# Mutations in an antibody Fv modelled against a Thermoprotei HEPN domain

This site on a HEPN domain-containing protein from Thermoprotei poses a problem of mixed chemistry. Its largely helical surface sets many carboxylates beside basic and aromatic side chains, so an antibody must satisfy charged groups while covering nonpolar ones. Nothing here is measured in a laboratory: every structure is computed, and each effect is judged from a prediction of the interface.

Target sequence: MIREEALDWLEGALVDLNEAKEAFKRGSYHLAVFLSHQAVEKALKAYIIGFKRVRPPRSHDLLELLHVAGLELEVSDVELLTELSPYYVIARYPNAGLRKPWREIAEGTARRFLSIAEKVVHLVKQMFNHSS

Starting Fv: VH: EVQLVESGGGLVQPGGSLRLSCAASGFTYSNPSLTWVRQAPGKGLEWVSVIWGGGSTHYADSVKGRFTISRHNSKNTLFLQMNSLRAEDTAVYYCARVLGQGLFDVWGQGTTVTVSS VL: DIQMTQSPSSLSASVGDRVTITCRASQSIDNDLNWYQQKPGKAPKLLIFAASALNTGAPSRFSGSGSGTDFTLTISSLQPEDFATYYCQQDGSGGRATFGQGTKLEIK

A model of the two together, with the target as the first chain:
């Protein structure tokens, strides 16, 4: 059933979000950011299946998923998701001489990405609760 | 701290059945995603089955129809029911936590299954 | 299923050497590749996830690179504790993980 599949994706998003928080607490910022990305990806796929009733793209690109989902977010939140999207893969910062994002992720960066992941996951969760 | 402990391995005849358990502890949430991975003597790692936090399950083709992954309703205990066992099922069976799409970041110590006449 | 082929199957090297192990996927898996280390009688241990992200607690001499179909694990200066078997694993096929056959790294 479409609703059951959508709830499976949402549960996966909640699991990854909880593990992202635990990773952050112990200073595992690379894992925290990776799981923040995965939580958002899963939440958006849950929304696409449950509310748009179409197959989500096979993509880790959060902006592509957000576009398909049609979820309305603040401009600043979209900007954070733009920054988070490449952290699933090796990201290159074009202007800072940054070595490798996985090598040194600052606590503040991880905190910001965790915050946007929490916002998106809970927004989607509320949409499912409201529809029942 | 997350810990996984397997049990239930042993010696069994071909065609027999065995049930493996994995006791999961140290989680701050319910319904972790968990997997079984096996390793035949002197061989590499082979994924067997997964149960996702939402309850969805998947199986390797080599065990589909013979093995069933499940979870205890009130506890973080994972099971693998193995039926119609064959010699090629002889292996150390590990359980592991699954993050993301299939990242196995925490592993148990393994339990040994030997299928022999 | 996606087949993962590791090369070489085994490798002899000396402490201090730079070691490279490769992994090839039968089709593109983007960055959905993890590396594990396994010592005899022990469970595998996660070293690298998402092709290149070093797991917390793994030594900085380990690095991963690649995307698509071709991936590399590098040990910049081999230490005695690095003699083990290394496995790559894809997680880009919707929950159906597959492992490479392993690369055994032995002391020369």
């Amino acid at each position: 059933m479409i609703r059951e599949e959508a709830l499976d994706w949402l549960e996966g998003a909640l699991v990854d979000l909880n593990e992202a928080k635990e990773a952050f607490k112990r200073g595992s910022y690379h894992l925290a950011v990776f799981l923040s990305h995965q939580a958002v990806e899963k939440a958006l796929k849950a929304y696409i299946i449950g509310f748009k009733r179409v197959r989500p793209p096979r993509s880790h690109d959060l902006l592509e998923l957000l576009h398909v989902a049609g979820l309305e977010l603040e401009v600043s939140d979209v900007e954070l998701l733009t920054e988070l999207s490449p952290y699933y893969v090796i990201a290159r910062y074009p202007n800072a001489g940054l070595r490798k994002p996985w090598r040194e992720i600052a606590e503040g960066t991880a905190r910001r990405f965790l915050s946007i992941a929490e916002k998106v996951v809970h927004l989607v969760k509320q949409m499912f609760n409201h529809s029942s | 701290e997350v810990q996984l402990v397997e049990s239930g391995g042993g010696l069994v005849q071909p065609g027999g059945s065995l049930r493996l358990s994995c006791a999961a502890s140290g989680f701050t949430y319910s319904n972790p995603s968990l997997t079984w991975v096996r390793q035949a003597p002197g061989k590499g790692l082979e994924w067997v089955s997964v149960i996702w936090g939402g309850g969805s399950t998947h199986y390797a083709d080599s065990v589909k129809g013979r093995f069933t992954i499940s979870r205890h309703n009130s506890k973080n205990t994972l099971f693998l029911q193995m039926n119609s066992l064959r010699a090629e099922d002889t292996a150390v069976y590990y359980c592991a936590r699954v993050l993301g799409q299939g990242l196995f970041d925490v592993w148990g110590q393994g339990t040994t299954v030997t299928v022999s006449s | 299923d996606i087949q993962m082929t590791q090369s070489p199957s085994s490798l002899s090297a000396s402490v201090g050497d730079r070691v490279t192990i490769t992994c090839r996927a039968s089709q593109s898996i983007d960055n959905d590749l993890n590396w594990y280390q396994q010592k005899p009688g022990k469970a595998p241990k996660l070293l690298i996830f998402a092709a290149s992200a070093l797991n917390t607690g793994a030594p900085s001499r380990f690095s991963g690179s690649g995307s698509g179909t071709d991936f590399t694990l590098t040990i910049s200066s081999l230490q005695p504790e690095d003699f083990a078997t290394y496995y790559c694993q894809q997680d880009g096929s919707g929950g159906r993980a597959t492992f490479g056959q392993g690369t055994k790294l032995e002391i020369k």

Numbering is sequential along each chain. Antibody residues are labelled VH or VL, and unlabelled residues belong to the target. Each mutant is compared with the parent, the best design up to that point.

## VH Gly100Asp

Put simply, VH Gly100Asp is predicted to make the Fv bind far less tightly. In the parent, this CDR-H3 glycine hydrogen bonds through its backbone to Asp16 and Lys42. The mutant has no reliable pose, so its contacts are unknown. A backbone this close to the target may leave no room for a side chain.

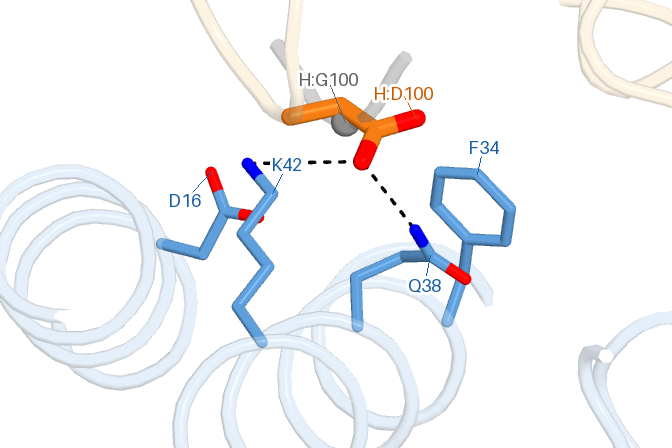
VH Gly100Asp near Asp16, Phe34, Gln38 and Lys42, with the old side chain gray, the new one orange and target residues blue. In every panel, a dashed line is a polar contact in that particular model; some don't hold up in repeat predictions, and the text doesn't count them.

## VL Asp32Met

With VL Asp32Met, the computed outcome for binding is essentially no change. The CDR-L1 aspartate hydrogen bonds to His60 and Tyr88, whereas methionine rests against the same two rings. Nonpolar contact may offset the lost bonds. The aspartate stays.

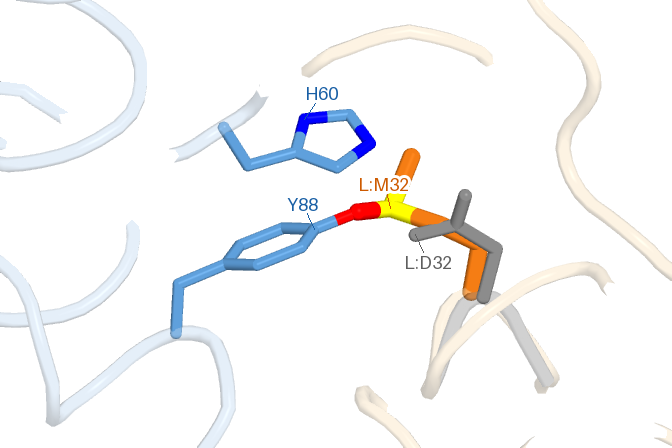
VL Asp32Met with His60 and Tyr88.

## VH Gly54Asp

For VH Gly54Asp, the predicted binding outlook is strongly negative. The CDR-H2 glycine only grazes Asp8 and Glu11, and the mutant cannot be placed with confidence. The turn may depend on glycine's small size or flexibility, and a carboxylate beside two target acids would probably add repulsion.

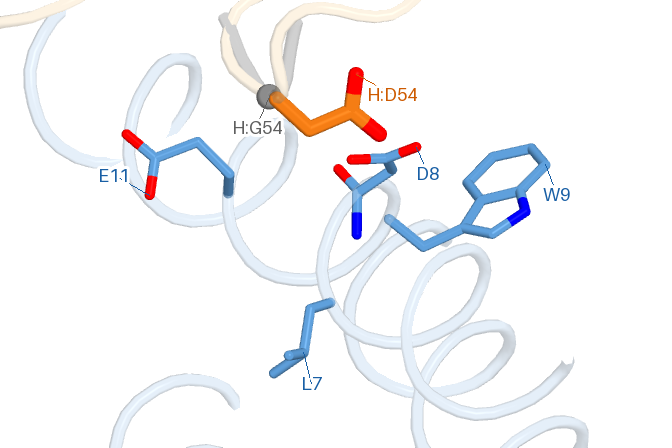
VH Gly54Asp laid onto the parent's pose, with Leu7, Asp8, Trp9 and Glu11.

## VH Gly54Ser

The modelled complex suggests that VH Gly54Ser loosens binding relative to the parent. Serine makes more local contact than glycine, hydrogen bonding to Asp8 and lying against Asp8 and Glu11, but VH Gln101 loses its hydrogen bond to Glu41. Even a small, neutral side chain seems to disturb the fit, and glycine is retained.

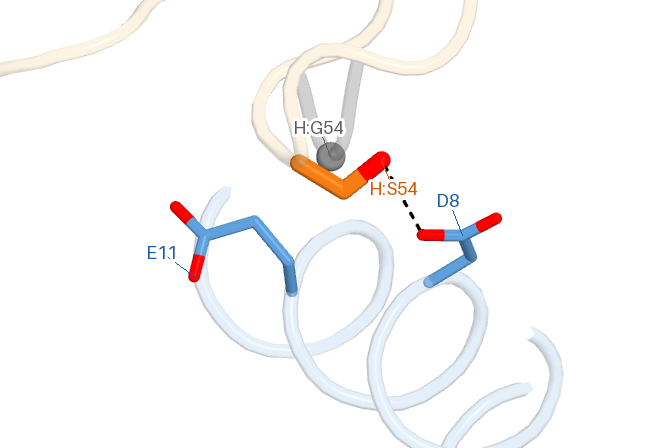
VH Gly54Ser with Asp8 and Glu11.

## VL Ala50Ile

VL Ala50Ile merits a look because it is predicted to improve binding. Alanine at this CDR-L2 position contacts Phe34, while isoleucine reaches both Phe34 and Tyr88. The larger branched hydrocarbon plausibly covers more of this aromatic patch. The mutant becomes the parent.

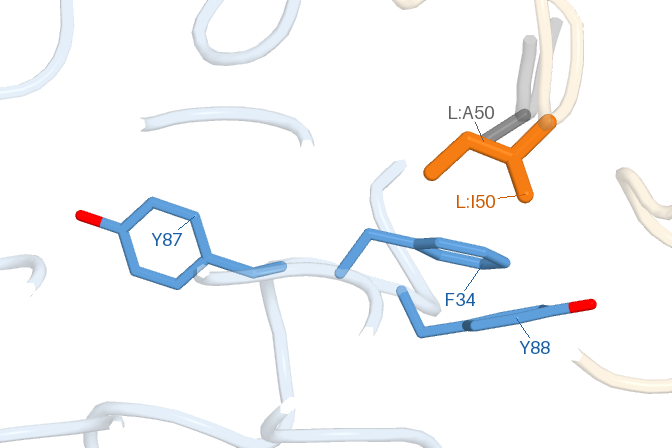
VL Ala50Ile with Phe34, Tyr87 and Tyr88.

## VL Gly94Tyr

Consider VL Gly94Tyr: relative to the parent, predicted affinity is neither appreciably raised nor lowered. The CDR-L3 glycine has no consistent target contact, and tyrosine merely brushes Arg58. A ring that buries so little would be expected to add little. The mutation is not adopted.

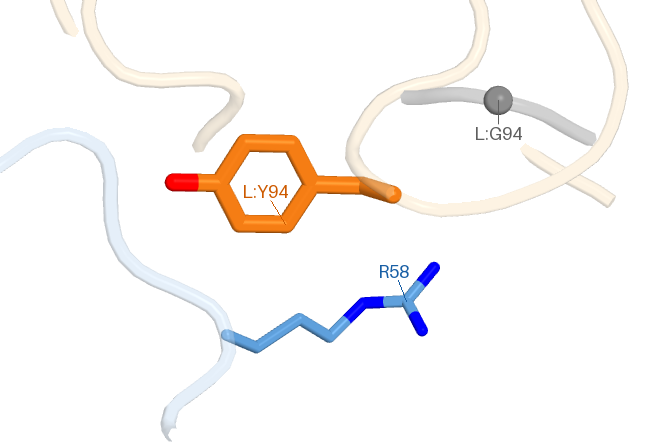
VL Gly94Tyr with Arg58, the parent being laid onto the mutant's pose.

## VL Ser52Ala

In short, VL Ser52Ala leaves the Fv binding about as before in the model. The CDR-L2 serine lightly touches Ile90, Pro101 and Trp102, and alanine only Trp102. VH Trp52 also loses contact with Asp8. The hydroxyl appears to contribute little here, and the parent stands.

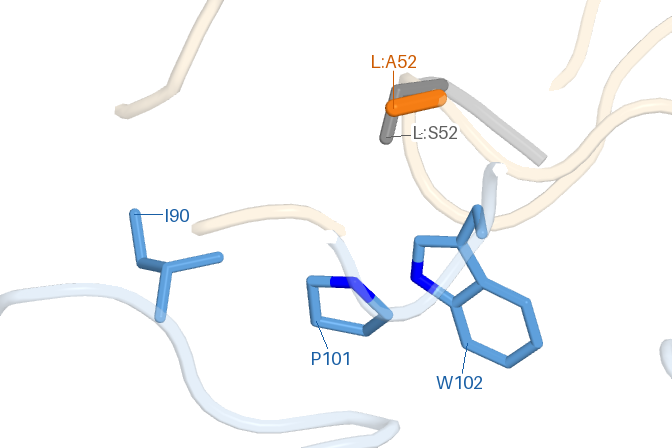
VL Ser52Ala with Ile90, Pro101 and Trp102.

## VH Gly100His

With VH Gly100His, the computed outcome is a steep decline in binding. No dependable pose emerges to compare with glycine's backbone bonds to Asp16 and Lys42. Histidine and aspartate differ in charge and shape yet fare alike, which suggests that the difficulty is accommodating a side chain at all. Glycine stays.

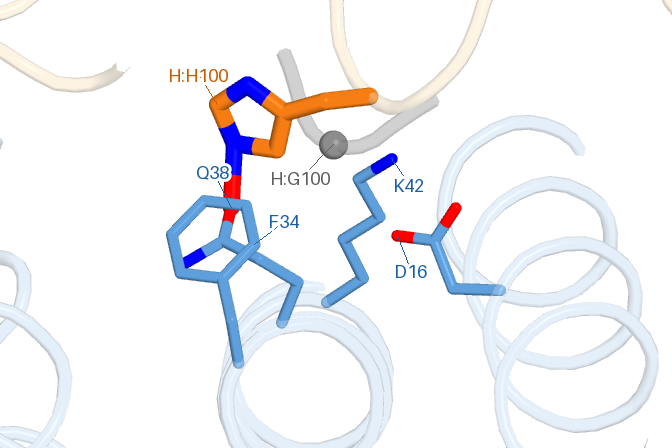
VH Gly100His with Asp16, Phe34, Gln38 and Lys42.

## VH Trp52Leu

For VH Trp52Leu, the predicted binding outlook is positive. Both side chains at this CDR-H2 position lie against Asp8, so the contacts do not explain the gain. Possibly the smaller leucine lets the loop settle closer to the helix. The mutation joins VL Ala50Ile in the parent.

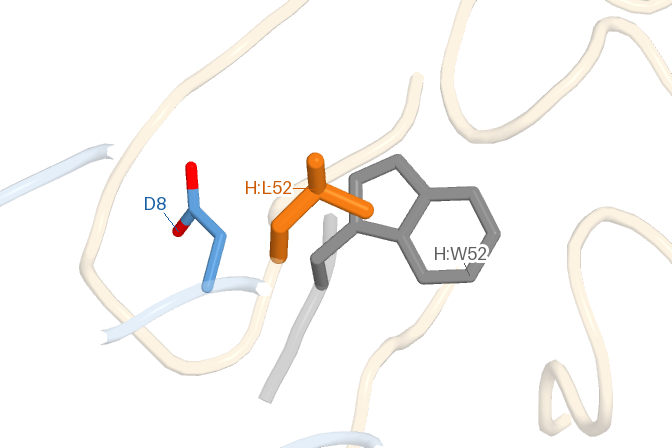
VH Trp52Leu with Asp8.

## VH Arg97Tyr

Modelling suggests that VH Arg97Tyr weakens binding. The CDR-H3 arginine forms a salt bridge with Glu19, whereas tyrosine offers a neutral hydrogen bond and contacts Val15 as well. VH Tyr29 loses its own bond to Glu19 while gaining contact with Leu14, and VL Ser93 gains a hydrogen bond to Arg58. These additions apparently cannot make up for poorer pairing of the Glu19 carboxylate, and arginine is kept.

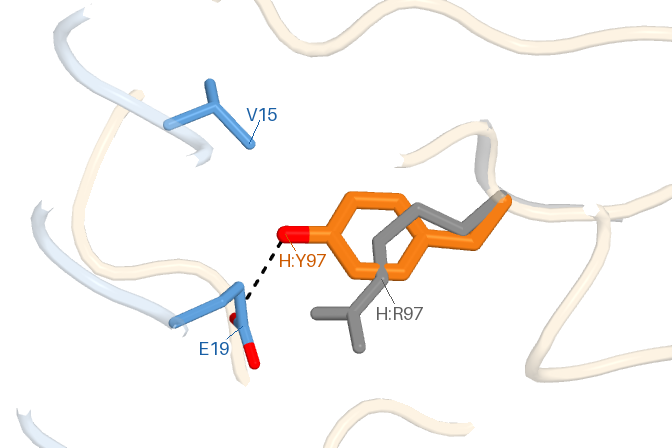
VH Arg97Tyr with Val15 and Glu19.

## VH Gly54Arg

VH Gly54Arg is of interest because it is predicted to impair binding. In the current parent, the glycine backbone hydrogen bonds to Asp8. Arginine instead forms salt bridges with Glu4 and Asp8 and lies along Leu7, Asp8 and Glu11, and VL Asp32 gains packing against His60. However, VH Gly55 and VH Ser56 lose their backbone bonds to Asp8, and VH Asn31 no longer packs against Glu11.

Acidic, neutral and basic replacements all fall short, so this turn probably needs glycine's geometry more than a complementary charge. The parent is unchanged.

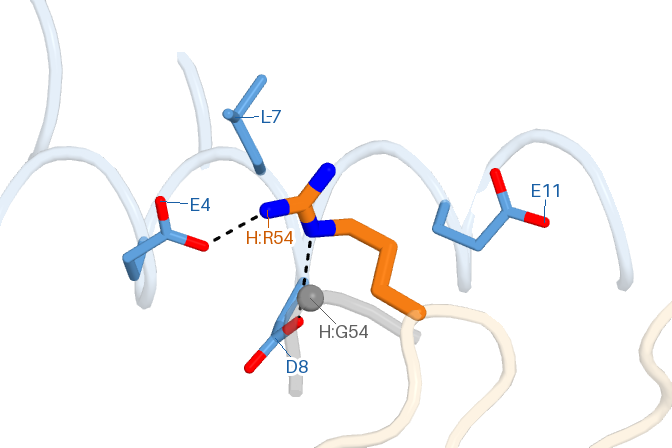
VH Gly54Arg with Glu4, Leu7, Asp8 and Glu11.

## VL Ser52Arg

Take VL Ser52Arg: computed affinity is about level with the parent's. Serine now rests on Trp102, while arginine lies against Arg92 and Pro94, bringing two positive charges close together. Packing and repulsion may cancel, or, as alanine also suggests, this position may simply matter little. Serine stays.

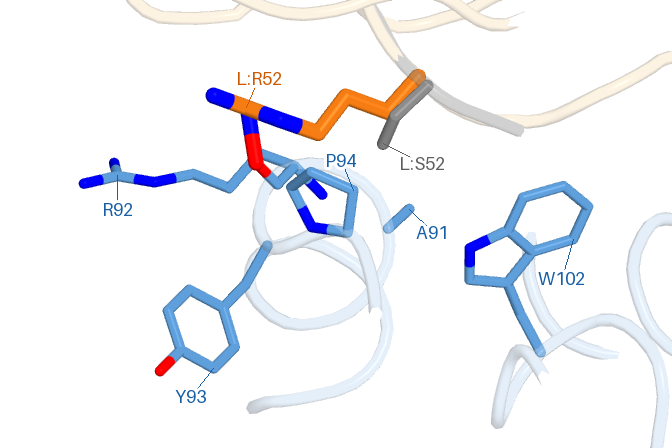
VL Ser52Arg with Ala91, Arg92, Tyr93, Pro94 and Trp102.

## VL Asp32Glu

Simply stated, the Fv is expected to bind much as before with VL Asp32Glu. Glutamate preserves the aspartate's hydrogen bonds to His60 and Tyr88 despite its extra methylene. Together with the methionine mutant, this implies some latitude in both length and polarity. The mutation is not carried forward.

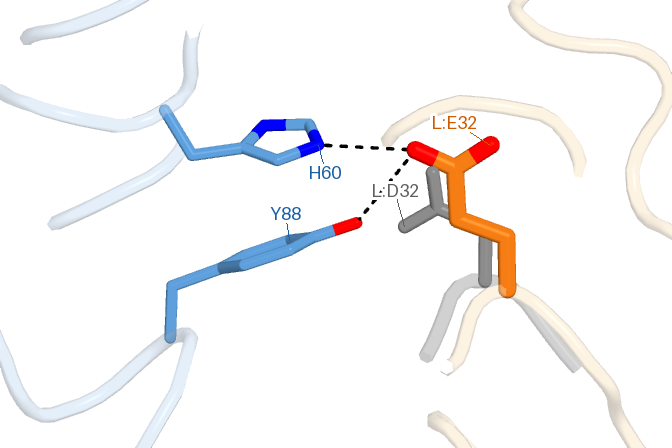
VL Asp32Glu with His60 and Tyr88.

## VL Gly94Tyr with VH Leu52 present

When VL Gly94Tyr is made in the current parent, the predicted outcome is an improvement in binding. Glycine again lacks a consistent contact, but tyrosine now packs against Trp9 and Lys42 and hydrogen bonds to Lys42. VH Leu103 also gains contact with Phe34. Tyrosine suits such a spot, offering a ring for nonpolar surface and a hydroxyl for polar groups.

The only sequence difference from the earlier attempt is VH Trp52Leu, so removing the bulky indole may allow this placement. The mutant becomes the parent.

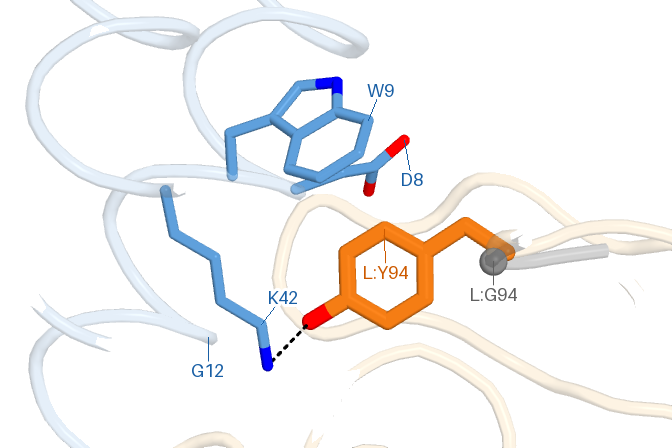
VL Gly94Tyr with Asp8, Trp9, Gly12 and Lys42.

## VH Leu103His

For VH Leu103His, the modelled binding outlook is negative. Both side chains at this CDR-H3 position contact Phe34, but the mutant loses the hydrogen bonds from VH Ser56 to Glu4 and from VL Asn31 to the Tyr88 backbone, along with the packing of VL Thr56 against Ser28. A polar imidazole may suit Phe34 less well and shift the Fv as a whole. Leucine is retained.

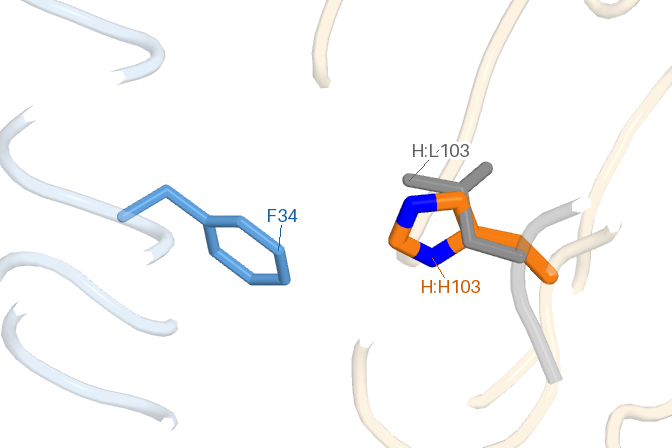
VH Leu103His with Phe34.

## VH Ser56Arg

The model indicates that VH Ser56Arg greatly loosens binding. The CDR-H2 serine hydrogen bonds to Glu4 and Asp8, engaging Asp8 through its backbone too. Arginine contacts Glu4 and forms salt bridges with Glu5 and Asp8, while VL Ser52 and VL Ser67 pick up contacts with Pro94 and Arg92, respectively. However, VH Gln101 and VL Tyr94 both lose their packing against Trp9, and VH Leu103 leaves Phe34. The long side chain seems to gain ion pairs at the edge by unseating the CDR3 loops. Serine stays.

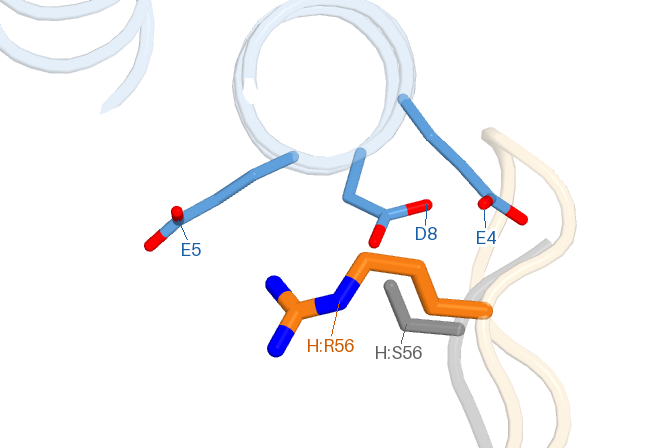
VH Ser56Arg with Glu4, Glu5 and Asp8.

## The final design

The best design carries VL Ala50Ile + VH Trp52Leu + VL Gly94Tyr. Its interface is modelled with confidence, and it is predicted to bind far better than the starting Fv.

Final Fv: VH: EVQLVESGGGLVQPGGSLRLSCAASGFTYSNPSLTWVRQAPGKGLEWVSVILGGGSTHYADSVKGRFTISRHNSKNTLFLQMNSLRAEDTAVYYCARVLGQGLFDVWGQGTTVTVSS VL: DIQMTQSPSSLSASVGDRVTITCRASQSIDNDLNWYQQKPGKAPKLLIFIASALNTGAPSRFSGSGSGTDFTLTISSLQPEDFATYYCQQDGSYGRATFGQGTKLEIK

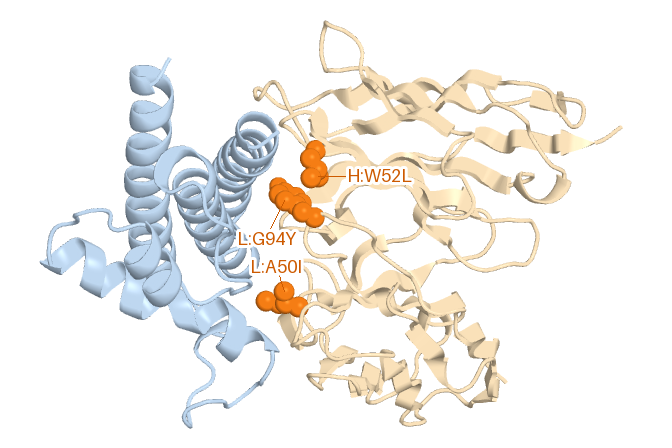
The final complex, with the target pale blue, the Fv pale orange and side chains that differ from the start as orange spheres.

## What this target wants from a binder

Along the acidic helix, the predictions favor close backbone contact and compact side chains. VH Gly54, VH Gly55 and VH Ser56 bond to Asp8 through their backbones, with leucine preferred to tryptophan at VH 52, and VH Gly100 does likewise with Asp16 and Lys42. Glu19 is better served by arginine than tyrosine at VH 97, supported by VH Tyr29. VH Gln101 supplies hydrogen bonds to Gln38 and Glu41, although no alternative is tested there.

On the aromatic surfaces, the predictions favor hydrophobic cover: VL Ile50 across Phe34 and Tyr88, VH Leu103 on Phe34, and VL Tyr94 against Trp9 and Lys42, the last paying off only with VH Leu52 present. VL 32 and VL 52 tolerate the substitutions tried, without gain.

The modelled results argue against side chains at VH 54 or VH 100, histidine at VH 103, and arginine at VH 56. Although the helix is rich in acids, new salt bridges from CDR-H2 do not appear to repay the backbone bonds and packing they displace.